Engineer: The target is a UPAR/Ly6 domain-containing protein from Oncorhynchus, possibly just one domain of it: VFVFCTGFLLFTVDCCGLRCNLCIGNGCRNTVETCRIDHDTCATVIFKYPLPISYFKRCMKMSAYMLLGSNKDIDAYCCTTNQCN

The starting nanobody, numbered sequentially like the target, is: QVQLQESGGGLVQAGGSLRLSCAASGGTFSIDYMAWFRQAPGKAREFAAGIRLSTGTTDYEDSVKGRFTISRDNAKNTMYLQMNSLKPEDTAVYYCAALEMSIDDDKDIFYPDVYWGKGTQVTVSS

The two are predicted to dock like this:
């Protein structure tokens, strides 16, 4: 599998970092964002309490994921492969 | 930018009590959830207690339930953790954390802001 970050067609080089689905708000459509180096997971976050935004997917730092998931009014899920969320 | 400062850690004998404080400063708008995490040597940082500030709803990790009580004084932007009946297993660095929820209108993507303190050491001797 070729990664076009380097322009070579014959090799896989993961120079672009983790890529995650990006989706904000109910009824959103996925787009793709490339994570910053300090964002090491793809997350899906669901708020069980009514808020203006009750759902999102995006790149996230593991420590932020841990804090979100500790709140019983929030379901948070994460994974570490491209677009796994 | 929010800054969190823990205090109240120290050395205590098993069965004793400590009260930790976490003071928030530096623009604490929409903070609605605060929590204490702890990290024992060689272990991952784990949740201990949390409080939803708008409702007062609390939650505790099973091993501390009944012994630890989380509370907040909203007027002072300070969160507390009362730790009673301490055990050597409670020895850890305790971290305060805060979740700021902001929703930008039509241009920016929603992104919760998460802040962590630097930690305070709690040591429980047998």
């Amino acid at each position: 599998v070729f990664v076009f970050c380097t322009g070579f067609l014959l090799f896989t080089v993961d120079c672009c970092g983790l890529r995650c689905n990006l989706c904000i708000g109910n009824g959103c459509r996925n787009t793709v964002e490339t994570c910053r180096i300090d964002h090491d997971t793809c997350a899906t976050v669901i708020f069980k309490y009514p808020l203006p935004i009750s759902y999102f997917k995006r790149c996230m730092k593991m420590s932020a994921y841990m804090l979100l998931g500790s709140n019983k009014d929030i379901d948070a899920y994460c994974c570490t492969t491209n677009q796994c969320n | 930018q929010v800054q969190l400062q823990e205090s109240g850690g120290g050395l205590v004998q098993a069965g004793g009590s400590l009260r930790l404080s976490c003071a928030a400063s530096g623009g604490t708008f929409s903070i609605d959830y605060m929590a204490w995490f702890r990290q024992a040597p060689g272990k991952a940082r784990e949740f201990a207690a949390g409080i939803r500030l708008s409702t007062g709803t609390t939650d505790y990790e099973d091993s501390v339930k009944g012994r630890f009580t989380i509370s907040r004084d909203n007027a002072k932007n300070t969160m507390y953790l009362q730790m009673n009946s301490l055990k050597p297993e409670d020895t850890a660095v305790y971290y305060c954390a805060a979740l700021e929820m902001s929703i930008d209108d039509d241009k920016d993507i929603f992104y919760p802001d998460v802040y962590w303190g630097k930690g305070t050491q709690v040591t429980v001797s047998s």

Analyst: All structures and binding outcomes here are computed, not measured.

Engineer: In the binder's CDR3, Leu99 rests on target Leu67 and Leu68, while Tyr111 hydrogen-bonds to target His39 and lies against Arg58. Any binding benefit from leucine 99 to tyrosine plus tyrosine 111 to aspartate?

Analyst: Yes, a predicted benefit, and both carry forward. Tyr99 keeps the leucine contacts and adds a hydrogen bond to target Asn71. Asp111 only grazes Arg58, and binder Ile103 leaves target Pro52. The new bond may help, but neither mutation is isolated.

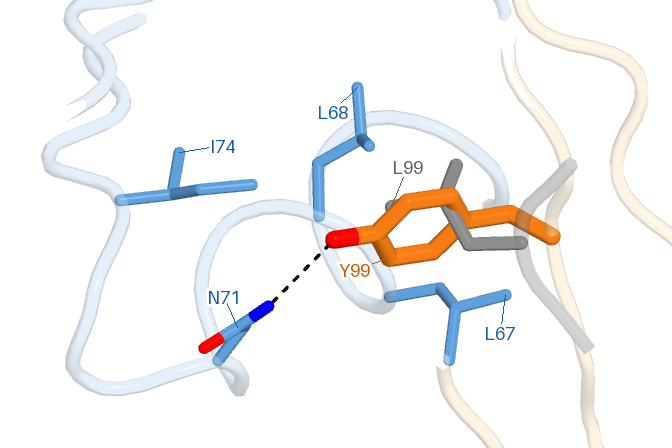
Leucine 99 to tyrosine near target Leu67, Leu68 and Asn71, with the old side chain gray, the new orange and target residues blue. These views use one predicted model apiece and draw its polar contacts as dashes; the text follows the consensus of the predictions, so the two can differ.

Engineer: Binder Arg52, in CDR2, forms a salt bridge with target Asp73. Is arginine 52 to lysine favourable?

Analyst: It's predicted to be neutral, so arginine stays. Lysine keeps the bridge and touches target Asn71, suggesting either positive side chain serves.

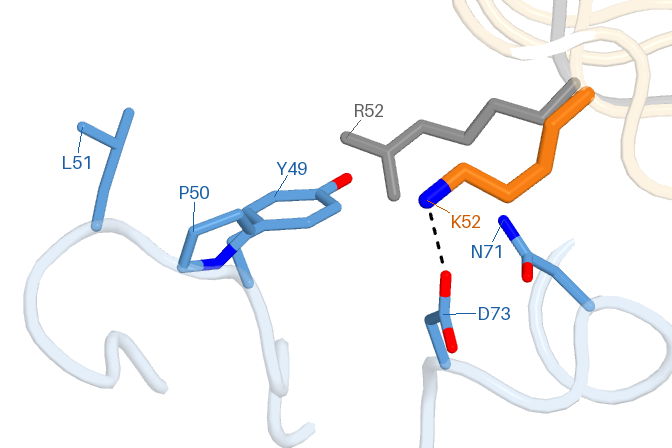
Arginine 52 to lysine near target Asn71 and Asp73.

Engineer: Pro112 in CDR3 sits against target Phe56 and Leu68. Does proline 112 to valine make the binder less sticky?

Analyst: No, it's predicted to be stickier, and Val112 joins the best design so far. It touches the same residues, so the contacts don't explain the gain. Valine may fit this greasy patch better or free the backbone.

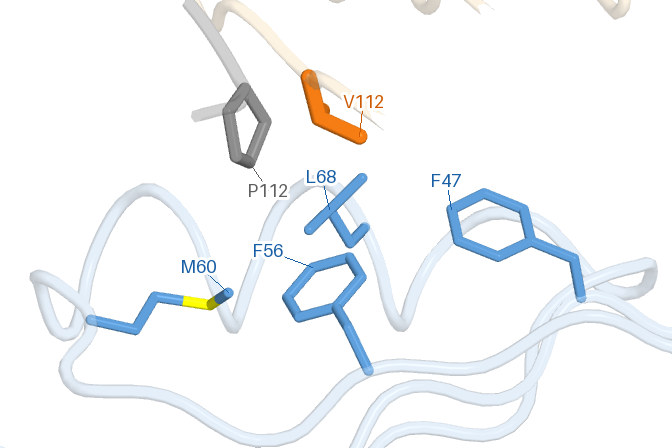
Proline 112 to valine near target Phe56 and Leu68.

Engineer: Binder Asp59 in CDR2 touches target Lys72, and Ala97 in CDR3 meets target Leu67. Would aspartate 59 to alanine with alanine 97 to valine make the binder better?

Analyst: Probably not; predicted binding is far worse, with no reliable placement on the target. Losing a negative charge beside Lys72 or crowding Leu67 could be responsible.

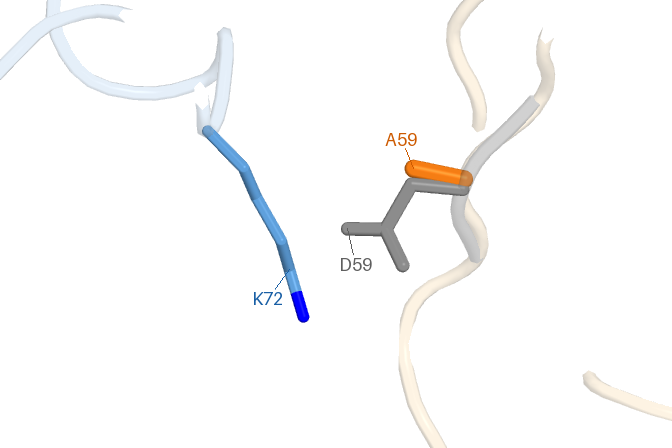
Aspartate 59 to alanine near target Lys72, with the mutant laid onto the earlier pose.

Engineer: Tyr33 in CDR1 lies against target Leu67 and Asn71 and hydrogen-bonds to Ser70, including its backbone. Say what tyrosine 33 to threonine does to the interaction.

Analyst: It loosens the predicted interaction severely, leaving no trustworthy pose. Threonine has a hydroxyl too, but is probably too short to reach Ser70 or replace the ring's packing.

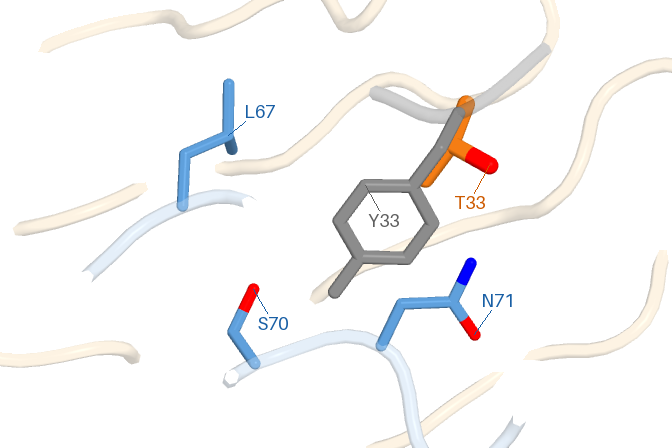
Tyrosine 33 to threonine near target Leu67, Ser70 and Asn71, laid onto the earlier pose.

Engineer: With Val112 in place, binder Arg52 touches target Asn71 and pairs with Asp73. Classify arginine 52 to lysine here: affinity-enhancing, affinity-reducing or neutral?

Analyst: Neutral in the prediction, and not kept. Lysine loses Asn71 but holds the salt bridge, which seems the more important contact.

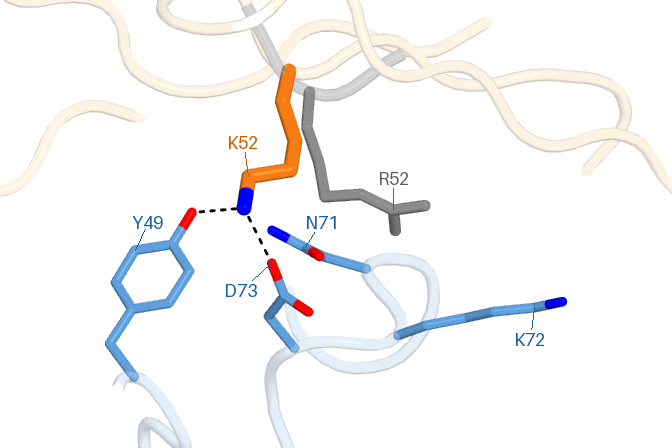
Arginine 52 to lysine near target Asn71, Lys72 and Asp73.

Engineer: Phe110 in CDR3 contacts target Ile24, Phe47 and Phe56. Any benefit from phenylalanine 110 to isoleucine, along with arginine 52 to lysine at the Asp73 bridge?

Analyst: No predicted benefit, no harm, so neither is kept. The bridge survives. Ile110 gives up both target phenylalanines, retains Ile24 and makes a backbone hydrogen bond to target Arg58. A ring seems dispensable here.

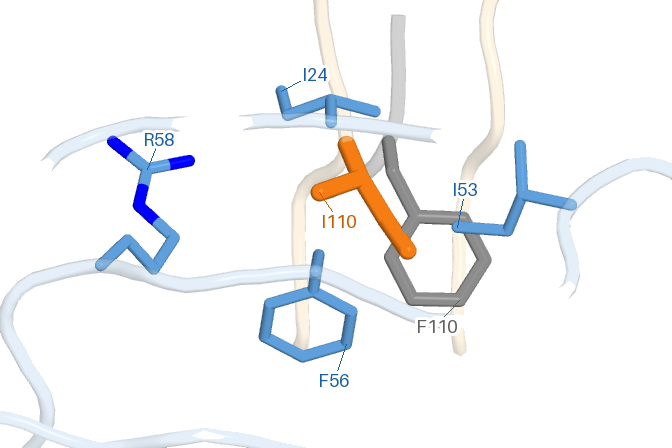
Phenylalanine 110 to isoleucine near target Ile24, Phe56 and Arg58, with the old binder laid onto the new pose.

Engineer: Binder Thr57 in CDR2 has no stable contact, while Tyr99 touches target Leu67, Leu68 and Asn71. Is threonine 57 to serine with tyrosine 99 to aspartate favourable?

Analyst: Neither favourable nor harmful as modelled, and the best design so far stands. Asp99 retains only Leu68. However, Ser57 and the backbone of binder Thr58 hydrogen-bond to target Lys72, and binder Ile109 reaches target Phe47 and Phe56. Those gains may offset the loss.

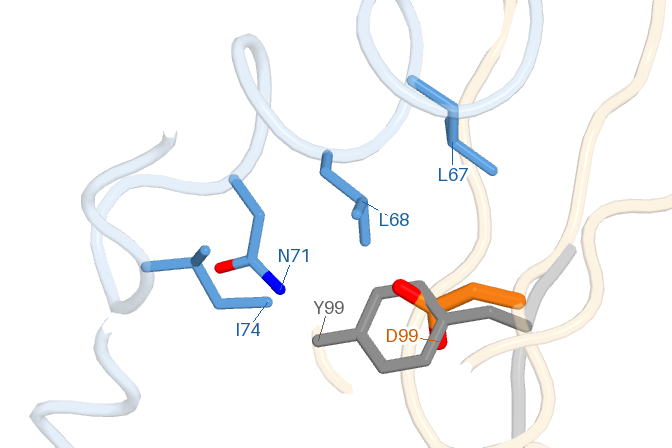
Tyrosine 99 to aspartate near target Leu67, Leu68 and Asn71.

Engineer: In the binder, Tyr33 bonds to target Ser70, Thr55 in CDR2 has no lasting contact, Val112 meets target Phe56 and Leu68, and Tyr115 in CDR3 brushes Leu67. Is it less sticky with tyrosine 33 to phenylalanine, threonine 55 to arginine, valine 112 to isoleucine and tyrosine 115 to arginine?

Analyst: Yes, far less sticky by prediction. Phe33 still packs, but without a hydroxyl it loses the Ser70 bonds. Ile112 keeps valine's partners, Arg55 grazes target Tyr49, and Arg115 holds nothing. The hydroxyl is my suspect, though the other mutations could contribute.

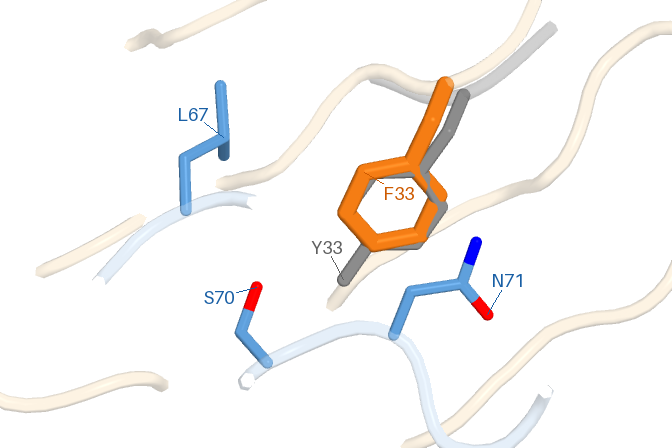
Tyrosine 33 to phenylalanine near target Leu67, Ser70 and Asn71.

Engineer: Would tyrosine 33 to lysine with aspartate 108 to tyrosine improve the binder? Tyr33 holds target Leu67, Ser70 and Asn71; Asp108 in CDR3 has no regular partner.

Analyst: Probably not; it looks far worse, and no dependable complex is predicted. A flexible, charged lysine probably can't replace the ring against Leu67, though Tyr108 isn't cleared.

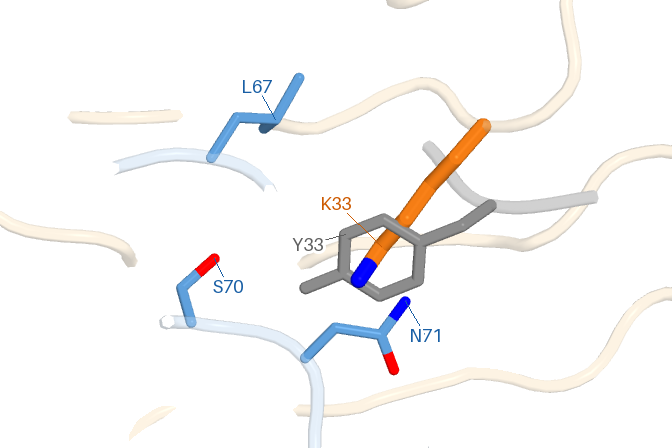
Tyrosine 33 to lysine near target Leu67, Ser70 and Asn71.

Engineer: Binder Asp32 in CDR1, Asp108 and Ile109 lack steady contacts, and Phe110 touches target Ile24, Phe47 and Phe56. Say what happens with aspartate 32 to asparagine, aspartate 108 to arginine, isoleucine 109 to valine and phenylalanine 110 to isoleucine.

Analyst: The predicted interaction tightens, and all four carry forward. Val109 settles against target Phe47 and Ser54, with a backbone hydrogen bond to that serine. Ile110 touches Ile24 and bonds through its backbone to Arg58, while binder Val112 gains target Phe47. Arg108 skims target Gly25, Asn26 and Ser54; Asn32 stays free. The loop may sit better along the target's strands, but no single mutation earns the credit.

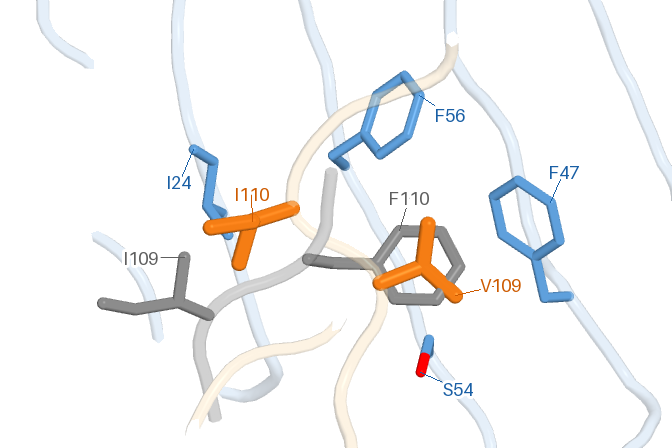
Phenylalanine 110 to isoleucine and isoleucine 109 to valine near target Ile24, Phe47, Ser54 and Phe56.

Engineer: Binder Val112 now rests on target Phe47 and Leu68. How would you classify valine 112 to methionine?

Analyst: Affinity-reducing in the prediction, so valine stays. Met112 adds target Phe56 and binder Trp116 gains target Met66, but Val109 loses its packing on target Ser54. The longer side chain may displace the loop, despite touching more.

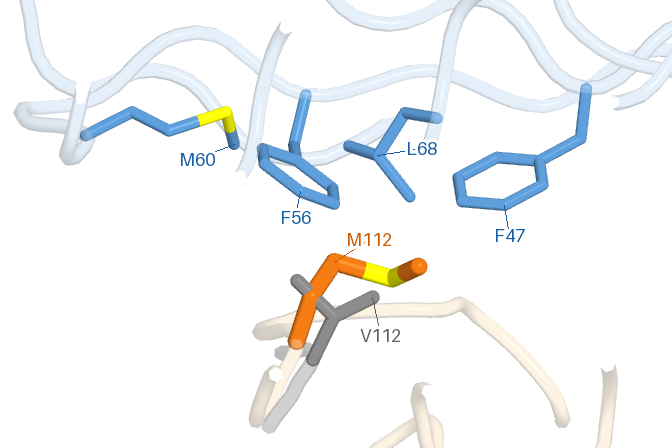
Valine 112 to methionine near target Phe47, Phe56 and Leu68.

Engineer: Binder Arg108 skims target Gly25, Asn26 and Ser54, and Val109 holds target Phe47 and Ser54. Any benefit from arginine 108 to asparagine with valine 109 to isoleucine?

Analyst: No benefit or harm is predicted, and neither is adopted. Asn108 meets target Ile24. Ile109 keeps Phe47 and trades Ser54, including the backbone bond, for Phe56, apparently an even exchange.

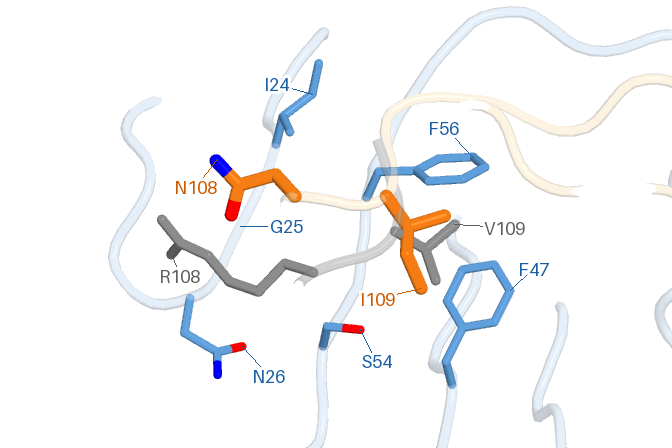
Valine 109 to isoleucine and arginine 108 to asparagine near target Ile24, Phe47, Ser54 and Phe56.

Engineer: Binder Ala97 touches target Leu67, and Asp111 now forms a salt bridge with target Arg58. Is alanine 97 to glutamate with aspartate 111 to glutamate favourable?

Analyst: No, it's predicted to be highly unfavourable, with no credible pose. Glu111 preserves the charge, so I suspect the larger, charged Glu97 beside Leu67. That fits the earlier Val97 result, though neither is tested alone.

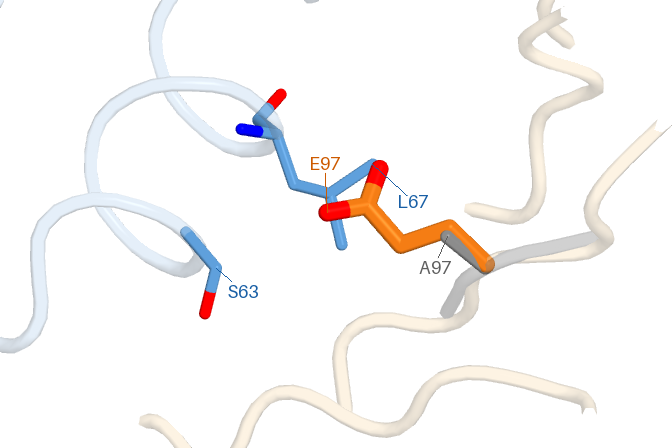
Alanine 97 to glutamate near target Ser63 and Leu67, laid onto the earlier pose.

Engineer: Binder Tyr99 touches target Leu67, Leu68 and Ile74 and bonds to Asn71; Val109 holds target Phe47 and Ser54. Does tyrosine 99 to aspartate with valine 109 to threonine make the binder less sticky?

Analyst: Yes, less sticky as modelled, so both are dropped. Asp99 keeps only Leu68, Thr109 merely brushes target Ile24 and Ile53, and Val112 loses target Phe47. Binder Ile103 and Asp105 gain contacts along target Leu51 to Ile53, apparently too little compensation. Since Asp99 is tolerated alongside Ser57, the polar Thr109 may matter here.

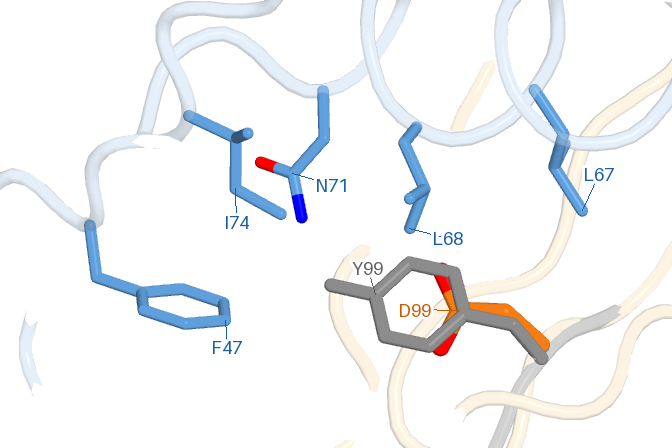
Tyrosine 99 to aspartate near target Leu67, Leu68, Asn71 and Ile74.

Engineer: Would tyrosine 33 to leucine with valine 112 to phenylalanine be better? Binder Tyr33 bonds to target Ser70, and Val112 sits against target Phe47 and Leu68.

Analyst: Probably not; the prediction is far worse and gives no convincing arrangement. Leucine's side chain cannot hydrogen-bond, and phenylalanine may overfill a site where methionine already fares poorly. Either could suffice.

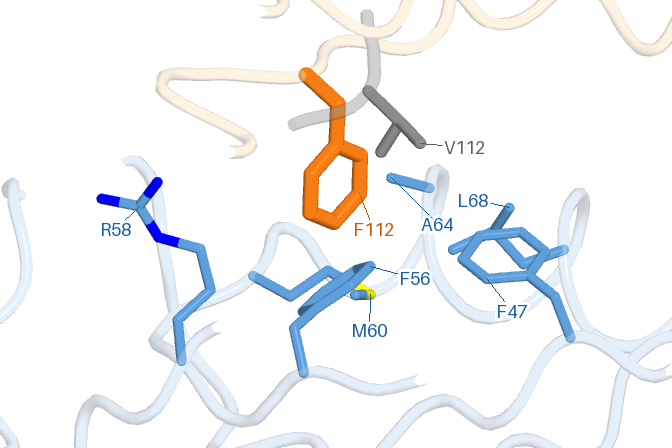
Valine 112 to phenylalanine near target Phe47, Phe56 and Leu68.

Engineer: Ala35 in CDR1 lightly touches target Leu67 and Ser70, and Tyr99 spans target Leu67, Leu68, Asn71 and Ile74. Say what alanine 35 to valine with tyrosine 99 to tryptophan does.

Analyst: It greatly loosens the predicted interaction, and the binder's position becomes uncertain. Both add bulk against the target's helix, so crowding is plausible, but I can't separate them.

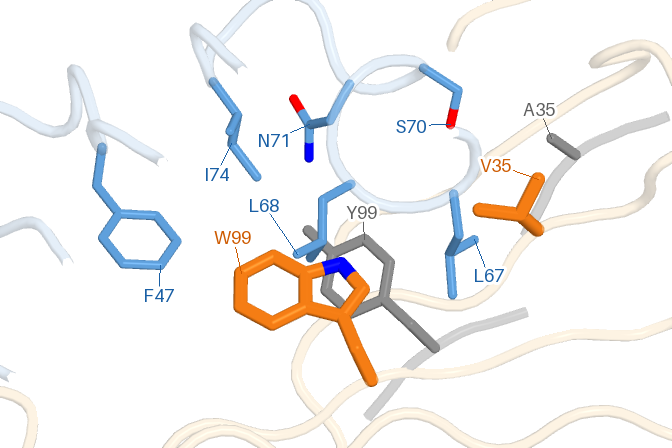
Tyrosine 99 to tryptophan and alanine 35 to valine near target Leu67, Leu68, Ser70 and Asn71.

Engineer: Binder Ser54 in CDR2 just reaches target Tyr49, and Ile103 in CDR3 has no stable contact. Classify serine 54 to arginine with isoleucine 103 to arginine.

Analyst: Affinity-enhancing by prediction, and both are kept. Neither arginine makes a steady target contact, so direct contacts don't explain the gain.

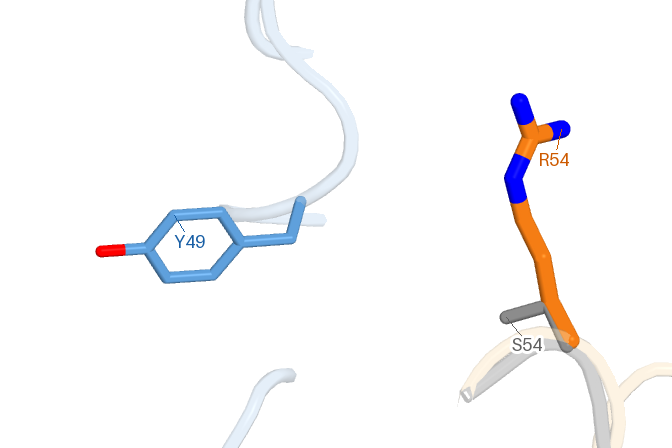
Serine 54 to arginine near target Tyr49.

Engineer: Which design comes out best overall?

Analyst: That last mutant, which has a confidently modelled interface and is predicted to bind far better than the start. It carries Asn32, Arg54, Tyr99, Arg103, Arg108, Val109, Ile110, Asp111 and Val112: QVQLQESGGGLVQAGGSLRLSCAASGGTFSINYMAWFRQAPGKAREFAAGIRLRTGTTDYEDSVKGRFTISRDNAKNTMYLQMNSLKPEDTAVYYCAAYEMSRDDDKRVIDVDVYWGKGTQVTVSS

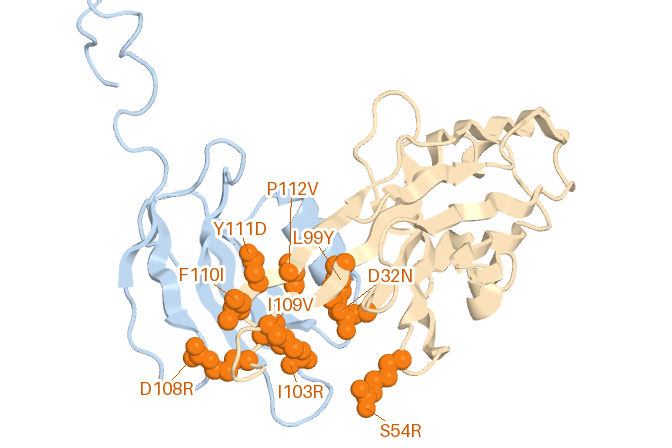
The final complex, with the target pale blue, the binder pale orange and side chains that differ from the start as orange spheres.

Engineer: What does this target want from a binder?

Analyst: The predictions favour hydrophobic cover for its helix around Met66, Leu67 and Leu68, with hydrogen bonds to Ser70 and Asn71. Binder Tyr33 and Tyr99 supply both, supported by framework Phe37, Arg45, Phe47 and Trp116, and by Val114. Tyr33 looks the least replaceable.

The target's strand residues Ile24, Phe47 and Phe56 suit aliphatic side chains from CDR3: valine or isoleucine at 109, isoleucine at 110, with its backbone bond to Arg58, and compact valine at 112. Opposite charges complete the modelled interface, with binder arginine or lysine at 52 facing Asp73, Asp59 facing Lys72, and Asp111 facing Arg58.

The predictions argue against replacing Tyr33 or putting methionine at 112. On evidence from combined mutations only, they also discourage enlarging Ala35 or Ala97, tryptophan at 99, a polar residue at 109 and a ring at 112.